# Reshaping a minibinder for a single-stranded DNA-binding protein

A tryptophan on one of the target's strands, with tyrosines and lysines nearby, is the landmark of this site. The target is a single-stranded DNA-binding protein from Eubacteriales, possibly one domain of it, and the binder is a 78-residue helical miniprotein. Every structure and binding effect here is computed, not measured.

Target sequence: MELKIEKKTGVLFIDNATIMFKNFSGKPSAYNAEGNRNFALVIPTREMADALASDGWNVKIKDGINPGDEPRMHLSVKIKFGRSGPNIYLTSGKNRRQLTEDEVEILDRISIARVDLDIRPYDWVTQEGTKNEKRGRAAYLQNMYVVQNIDRFAQRFAEEEAPDDEDELPFK

Starting binder: MLTEEDLKEIYRYYYFGQRIAQAPSDEEVAEIRAEIKPLSERLMELIQDPDYDEEEIRELFHQVDGLQDLLYDHKFDQ

Each design makes substitutions in the baseline, the best binder so far, and is compared with it.

## Design 1: Tyr13 to Glu, His62 to Ile, Phe76 to Met

Binder Tyr13 touches target Ala33 and hydrogen-bonds to Asn36. Binder His62 rests on target Tyr122 and Tyr140, and binder Phe76 on target Phe21 and His74. Is binding predicted to improve with these substitutions?

Result: No, it is far worse. No reliable pose emerges. Removing three rings may strip away too much contact surface, but no single substitution can be blamed.

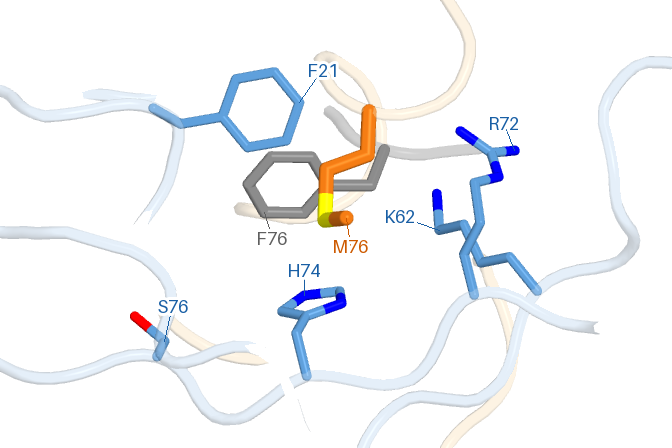
Phe76 to Met, with the old side chain gray, the new one orange, and target residues including Phe21 and His74 blue. Here and below, any dashes link polar atoms that lie close in one sampled model; the text goes by what most predictions agree on, which may be fewer bonds.

## Design 2: Arg12 to Thr, Gln78 to Leu

Binder Arg12 lies against target Gly35, while binder Gln78 grazes target Tyr31. Good or bad for predicted binding?

Result: Bad. Thr12 finds no lasting partner, and Leu78's backbone hydrogen-bonds to target Arg72. The pose shifts, breaking binder Glu9's salt bridge to target Lys80. Threonine may be too short here, though either substitution could be responsible.

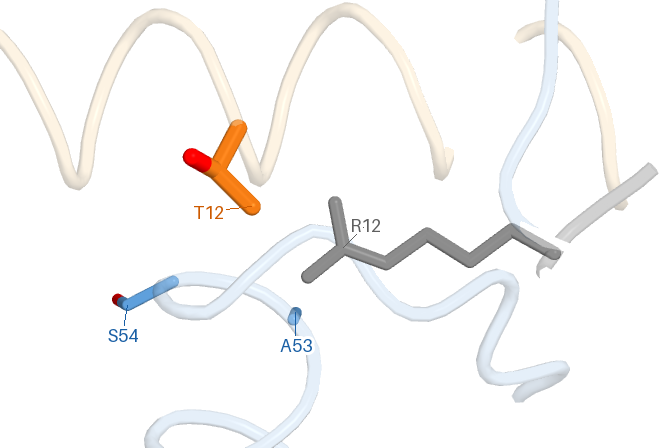
Arg12 to Thr near target Ala53 and Ser54, with the old binder laid onto the new pose.

## Design 3: Thr3 to Gln, His62 to Trp, His74 to Phe

Binder Thr3 brushes target Arg83, binder His62 meets target Tyr122 and Tyr140, and binder His74 meets target Tyr31. Would these substitutions tighten or loosen the modelled grip?

Result: Loosen it. The new residues keep those contacts, and Trp62 also reaches target Lys80. However, binder Glu54 loses its salt bridge to target Arg83, and binder Gln63 its hydrogen bond to target Val125. Extra bulk may disturb helix 3.

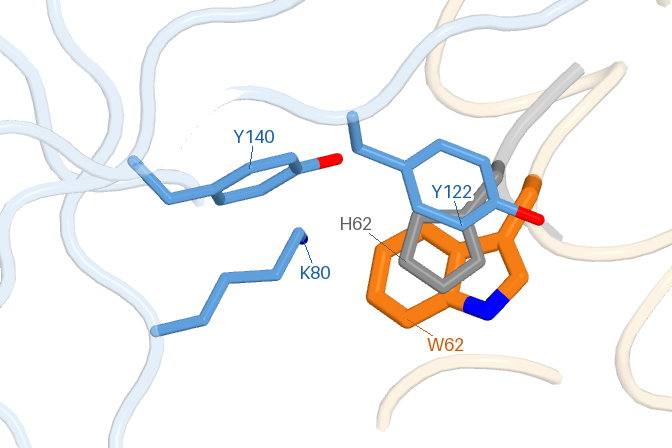
His62 to Trp beside target Lys80, Tyr122 and Tyr140.

## Design 4: Gly66 to His

Binder Gly66, in helix 3, just skims target Trp124. Is the binder expected to hold better with histidine?

Result: No, far worse, and the pose becomes uncertain. Having no side chain probably lets glycine bring the helix close to the target's strands, where a ring would not fit.

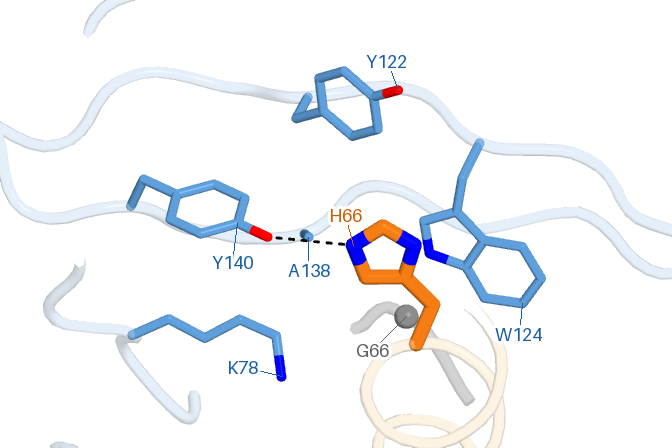
Gly66 to His among target Lys78, Tyr122, Trp124, Ala138 and Tyr140.

## Design 5: Arg58 to Lys

Binder Arg58, in helix 3, sits near another positive charge, target Arg83. Is lysine good or bad for computed binding?

Result: Bad. Lys58 leans on target Tyr122, but the pose moves, and binder Met1 and Glu9 lose their links to target Arg83 and Lys80. Keeping the charge does not guarantee keeping the fit.

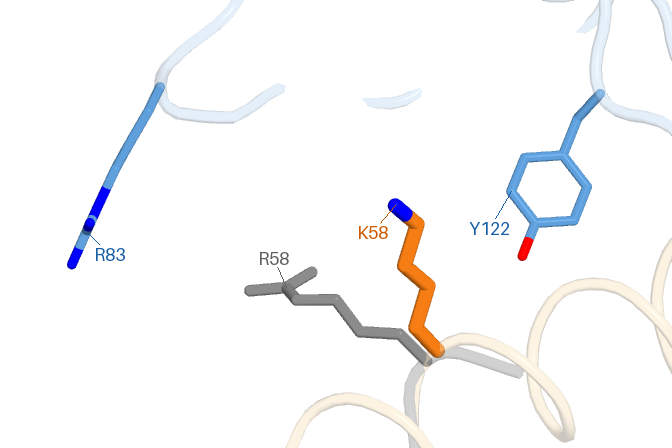
Arg58 to Lys with target Arg83 and Tyr122.

## Design 6: Arg19 to Lys

Binder Arg19, in helix 1, has no regular partner on the target. Would lysine tighten or loosen the predicted grip?

Result: Neither, likely. Lys19 also stays free, so the swap probably leaves the interface undisturbed. The starting binder remains the baseline.

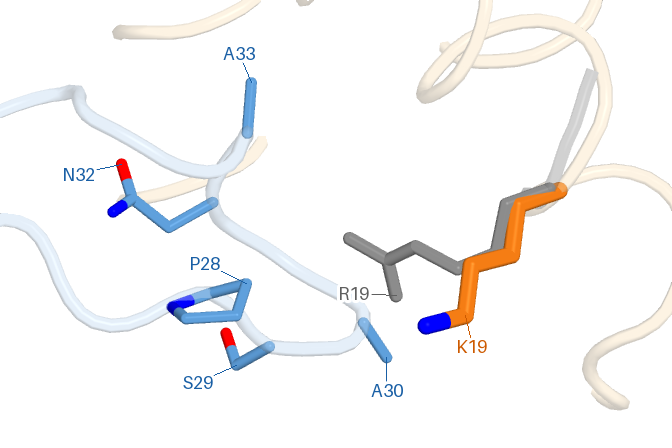
Arg19 to Lys near the target loop from Pro28 to Ala33.

## Design 7: Arg33 to Trp, Glu35 to Asp

In helix 2, binder Arg33 hydrogen-bonds to the backbone of target Ala30. Binder Glu35 hydrogen-bonds to target Thr126 and Gln127 and forms a salt bridge with Lys134. Does predicted binding improve?

Result: Yes, and both substitutions enter the baseline. Trp33 keeps the backbone bond, while Asp35 retains target Gln127 and Lys134. Binder Pro24 now settles against target Ala30 and Tyr31. Closer packing on that loop may explain the gain, which cannot be assigned to either substitution alone.

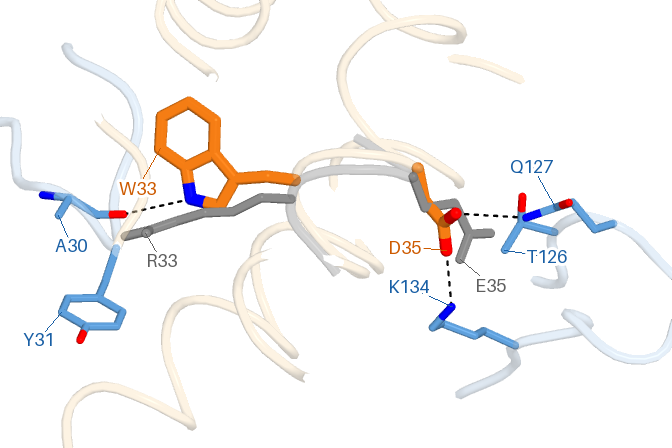
Arg33 to Trp and Glu35 to Asp with target Ala30, Tyr31, Thr126, Gln127 and Lys134.

## Design 8: Tyr72 to Leu

Binder Tyr72, in helix 3, touches and hydrogen-bonds to target Asn38. Good or bad for modelled binding?

Result: Good, so Leu72 is carried forward. It gives up the hydrogen bond but nestles against target Asn32 and Asn38, while binder Asp73 and Asp77 gain hydrogen bonds to target His74 and Lys62. The smaller side chain may let the helix end seat better.

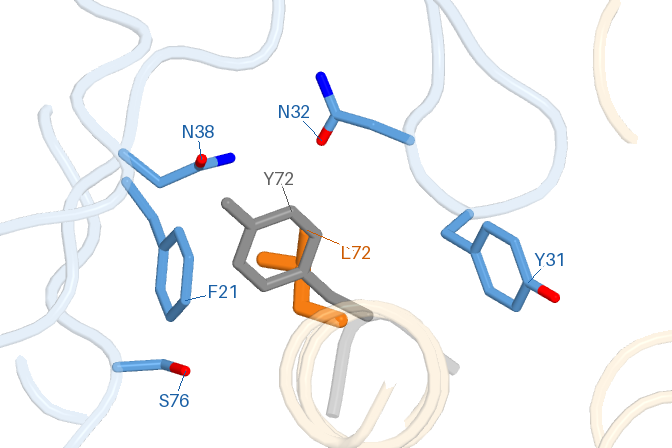
Tyr72 to Leu beside target Phe21, Tyr31, Asn32 and Asn38.

## Design 9: Glu31 to Asp, Leu67 to Asn

Binder Glu31 forms a salt bridge with target Lys134, and binder Leu67 lies on target Trp124. Would this pair tighten or loosen the computed grip?

Result: Loosen it greatly. Asp31 loses the bridge, perhaps for lack of reach. Asn67 still touches target Trp124 and hydrogen-bonds to Thr126, but a polar amide probably covers the ring less well than leucine.

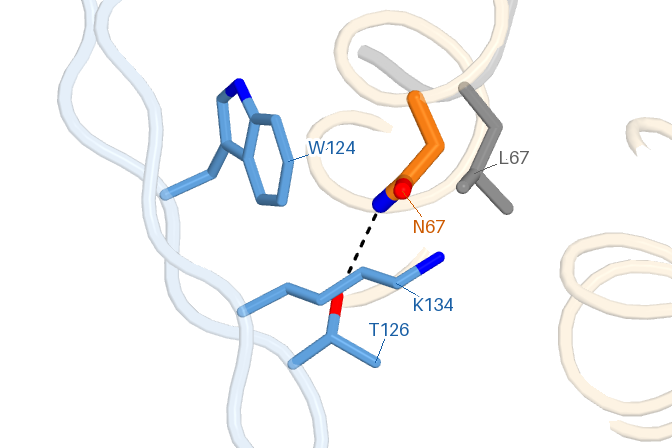
Leu67 to Asn with target Trp124, Thr126 and Lys134.

## Design 10: Phe16 to Met, Arg19 to His, Asp35 to Phe

Binder Phe16 covers target Ala30, Asn32 and Ala33, and binder Arg19 is free. Binder Asp35 engages target Gln127 and Lys134. Is binding predicted to improve?

Result: No, it is far worse. Met16 keeps the same neighbors and His19 stays free. Phe35 touches target Lys134 but can offer neither salt bridge nor side-chain hydrogen bond, a plausible cost. Binder Pro24 and Trp33 also lose packing on target Ala30.

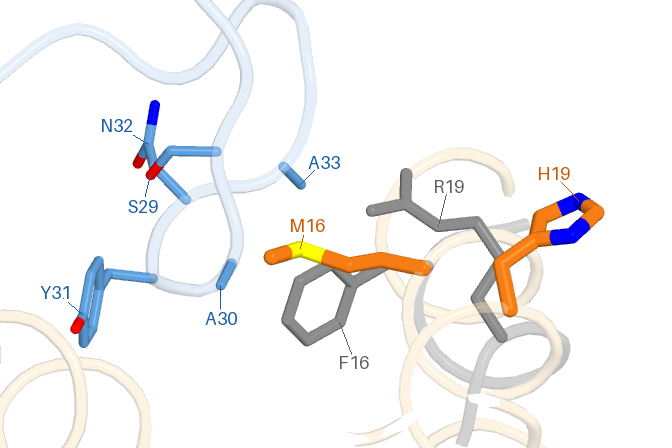
Phe16 to Met and Arg19 to His along the target loop from Ser29 to Ala33.

## Design 11: Tyr13 to Glu, Leu39 to Phe

Binder Tyr13 contacts target Ala33 and Asn36, while binder Leu39 scarcely reaches target Thr126. Good or bad for predicted binding?

Result: Very bad. Glu13 trades its loop contacts for a salt bridge with target Lys80, and Phe39 presses on target Thr126 and Gln127. Binder Arg12 and Pro24 also lose their loop contacts, which the new ones apparently cannot replace.

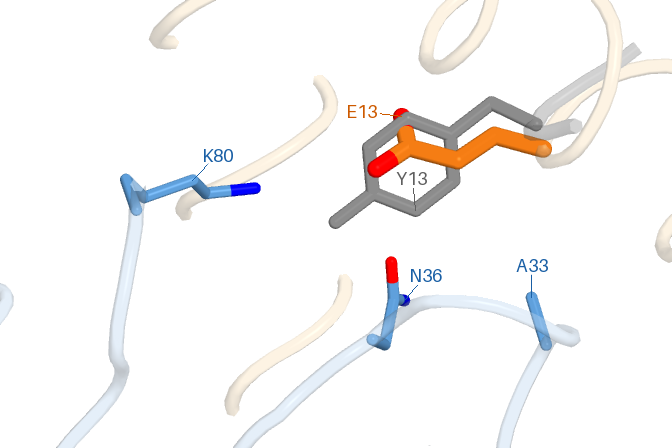
Tyr13 to Glu with target Ala33, Asn36 and Lys80.

## Design 12: Phe16 to Arg

Binder Phe16, in helix 1, rests against target Ala30, Asn32 and Ala33. Would arginine tighten or loosen the modelled grip?

Result: Loosen it greatly. The pose shifts, leaving Arg16 against target Glu34 and near the like-charged Arg37. This alanine-containing patch probably suits a nonpolar ring much better than a charge.

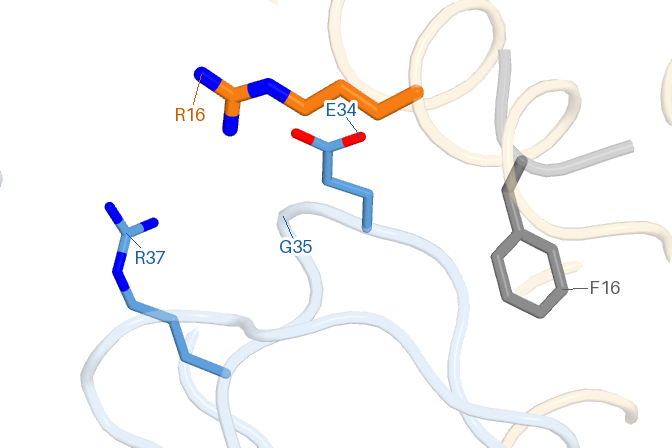
Phe16 to Arg near target Glu34, Gly35 and Arg37, with the old binder laid onto the new pose.

## Design 13: Gln68 to Asn

Binder Gln68, in helix 3, touches target Asn32 and hydrogen-bonds to the backbone of Tyr31 and Ala33. Is the binder expected to hold better with asparagine?

Result: No, worse. Asn68 bonds to target Asn36 instead. In this setting, the shorter amide seems to lose its hold on the loop backbone.

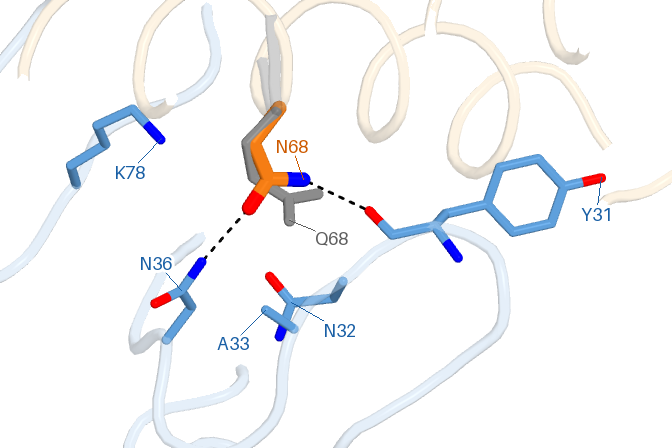
Gln68 to Asn with target Tyr31, Asn32, Ala33 and Asn36.

## Design 14: Phe16 to Leu, Glu31 to Gln, Asp73 to Phe

Binder Phe16 covers target Ala30, Asn32 and Ala33, and binder Glu31 pairs with target Lys134. Binder Asp73 touches target Lys60 and hydrogen-bonds to Asn58, His74 and Ser76. Good or bad for computed binding?

Result: Very bad. Leu16 retains only target Ala33, and neutral Gln31 loses its partner. Phe73 lies against target Asn58 and Lys60 without the hydrogen bonds. Any of these losses could contribute.

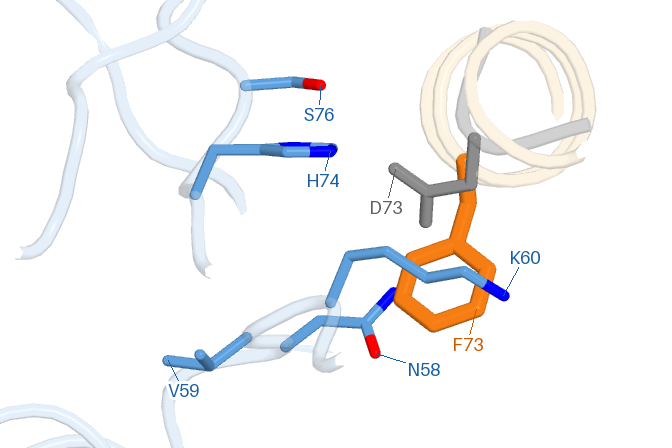
Asp73 to Phe among target Asn58, Lys60, His74 and Ser76.

## Design 15: Lys8 to Arg, Phe76 to Ile, Asp77 to Ser

Binder Lys8 has no steady partner. Binder Phe76 touches target Phe21, Ala40 and His74, and its backbone bonds to Arg72. Binder Asp77's backbone bonds to target Lys62. Would these substitutions tighten or loosen the predicted grip?

Result: Tighten it, and all three join the baseline. Arg8 stays free, Ile76 keeps target Phe21 and His74, and Ser77 preserves the backbone bond. Binder Leu70 gains contact with target Lys134, but the contacts do not clearly explain the improvement.

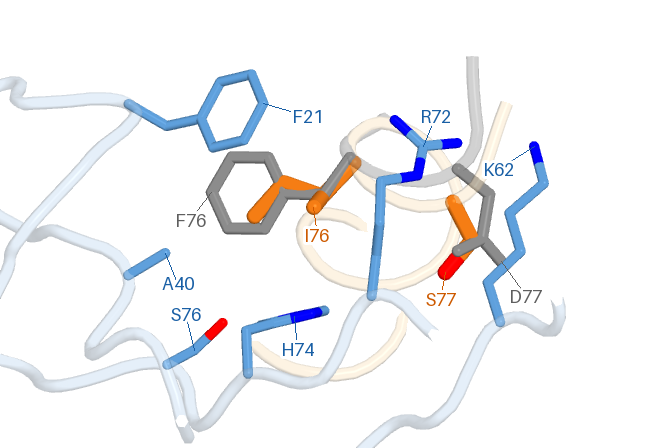
Phe76 to Ile and Asp77 to Ser near target Phe21, Ala40, Lys62, Arg72 and His74.

## Design 16: Met1 to Gly, Leu7 to Phe, Leu70 to Glu

Binder Met1's backbone bonds to target Arg83, binder Leu7 has no regular target contact, and binder Leu70 lies against target Trp124 and Lys134. Does modelled binding improve?

Result: No, it is worse. Gly1 only grazes target Arg83, and Phe7 finds no partner. Glu70 forms a salt bridge with target Lys134 but leaves Trp124. The lost nonpolar packing may outweigh the new charge pair.

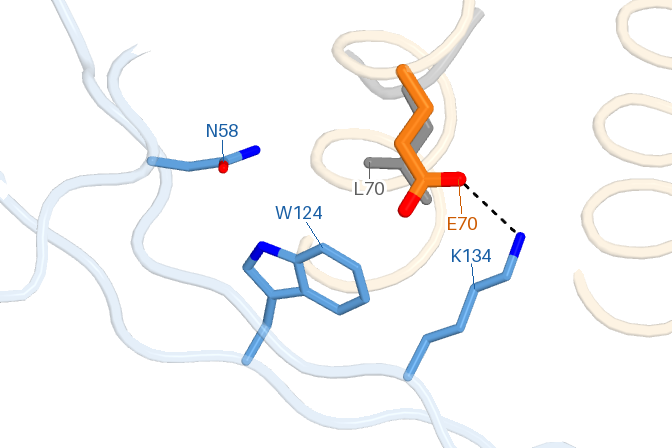
Leu70 to Glu with target Asn58, Trp124 and Lys134.

## Design 17: Gln68 to Asn

In the current baseline, binder Gln68 still touches target Asn32 and bonds to the backbone of Tyr31 and Ala33. Is asparagine good or bad for predicted binding here?

Result: Neither, and Gln68 stays. This time Asn68 hydrogen-bonds to target Asn32 and keeps the Ala33 backbone bond. That may explain the contrast with design 13: a substitution's effect can depend on the surrounding sequence.

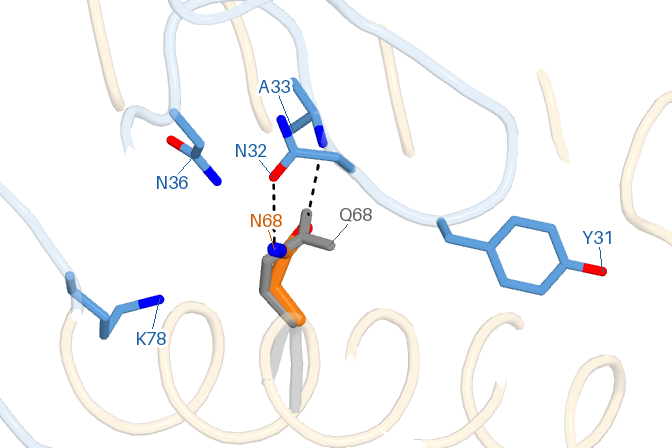
Gln68 to Asn beside target Tyr31, Asn32, Ala33 and Asn36.

## What this target wants

Design 15 is the best overall, with a confidently modelled interface and far better predicted binding than the start. It carries Lys8 to Arg, Arg33 to Trp, Glu35 to Asp, Tyr72 to Leu, Phe76 to Ile and Asp77 to Ser.

Final binder: MLTEEDLREIYRYYYFGQRIAQAPSDEEVAEIWADIKPLSERLMELIQDPDYDEEEIRELFHQVDGLQDLLLDHKISQ

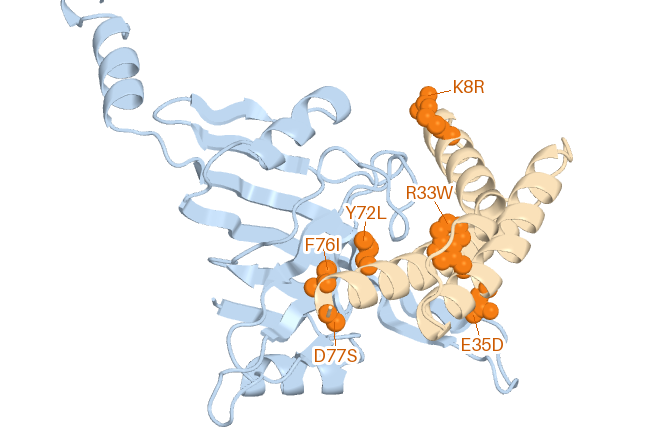
The final complex, with the target pale blue, the binder pale orange, and side chains that differ from the start as orange spheres.

Along helix 3, the predictions favor glycine at binder position 66 and leucines at 67 and 70 against target Trp124, with His62 on the target's tyrosines. They also favor aliphatic side chains at binder positions 72 and 76, facing target Asn38 and Phe21 respectively.

On the target loop from Ala30 to Asn36, they favor binder aromatics at 13, 16 and 33, packing from Pro24, and an amide at 68, preferably glutamine. Binder acids suit the polar patches: Glu31 and Asp35 at target Lys134, Glu9 and Asp65 at target Lys80, Asp69 at target Lys78, and Asp73 at target His74 and Ser76.

The clearest predicted liabilities in the binder are histidine at 66, arginine at 16 and lysine at 58, each tested alone. Less certainly, the predictions argue against removing the acids at 31, 35 and 73, shortening Glu31, or trading ring and leucine packing for new polar contacts.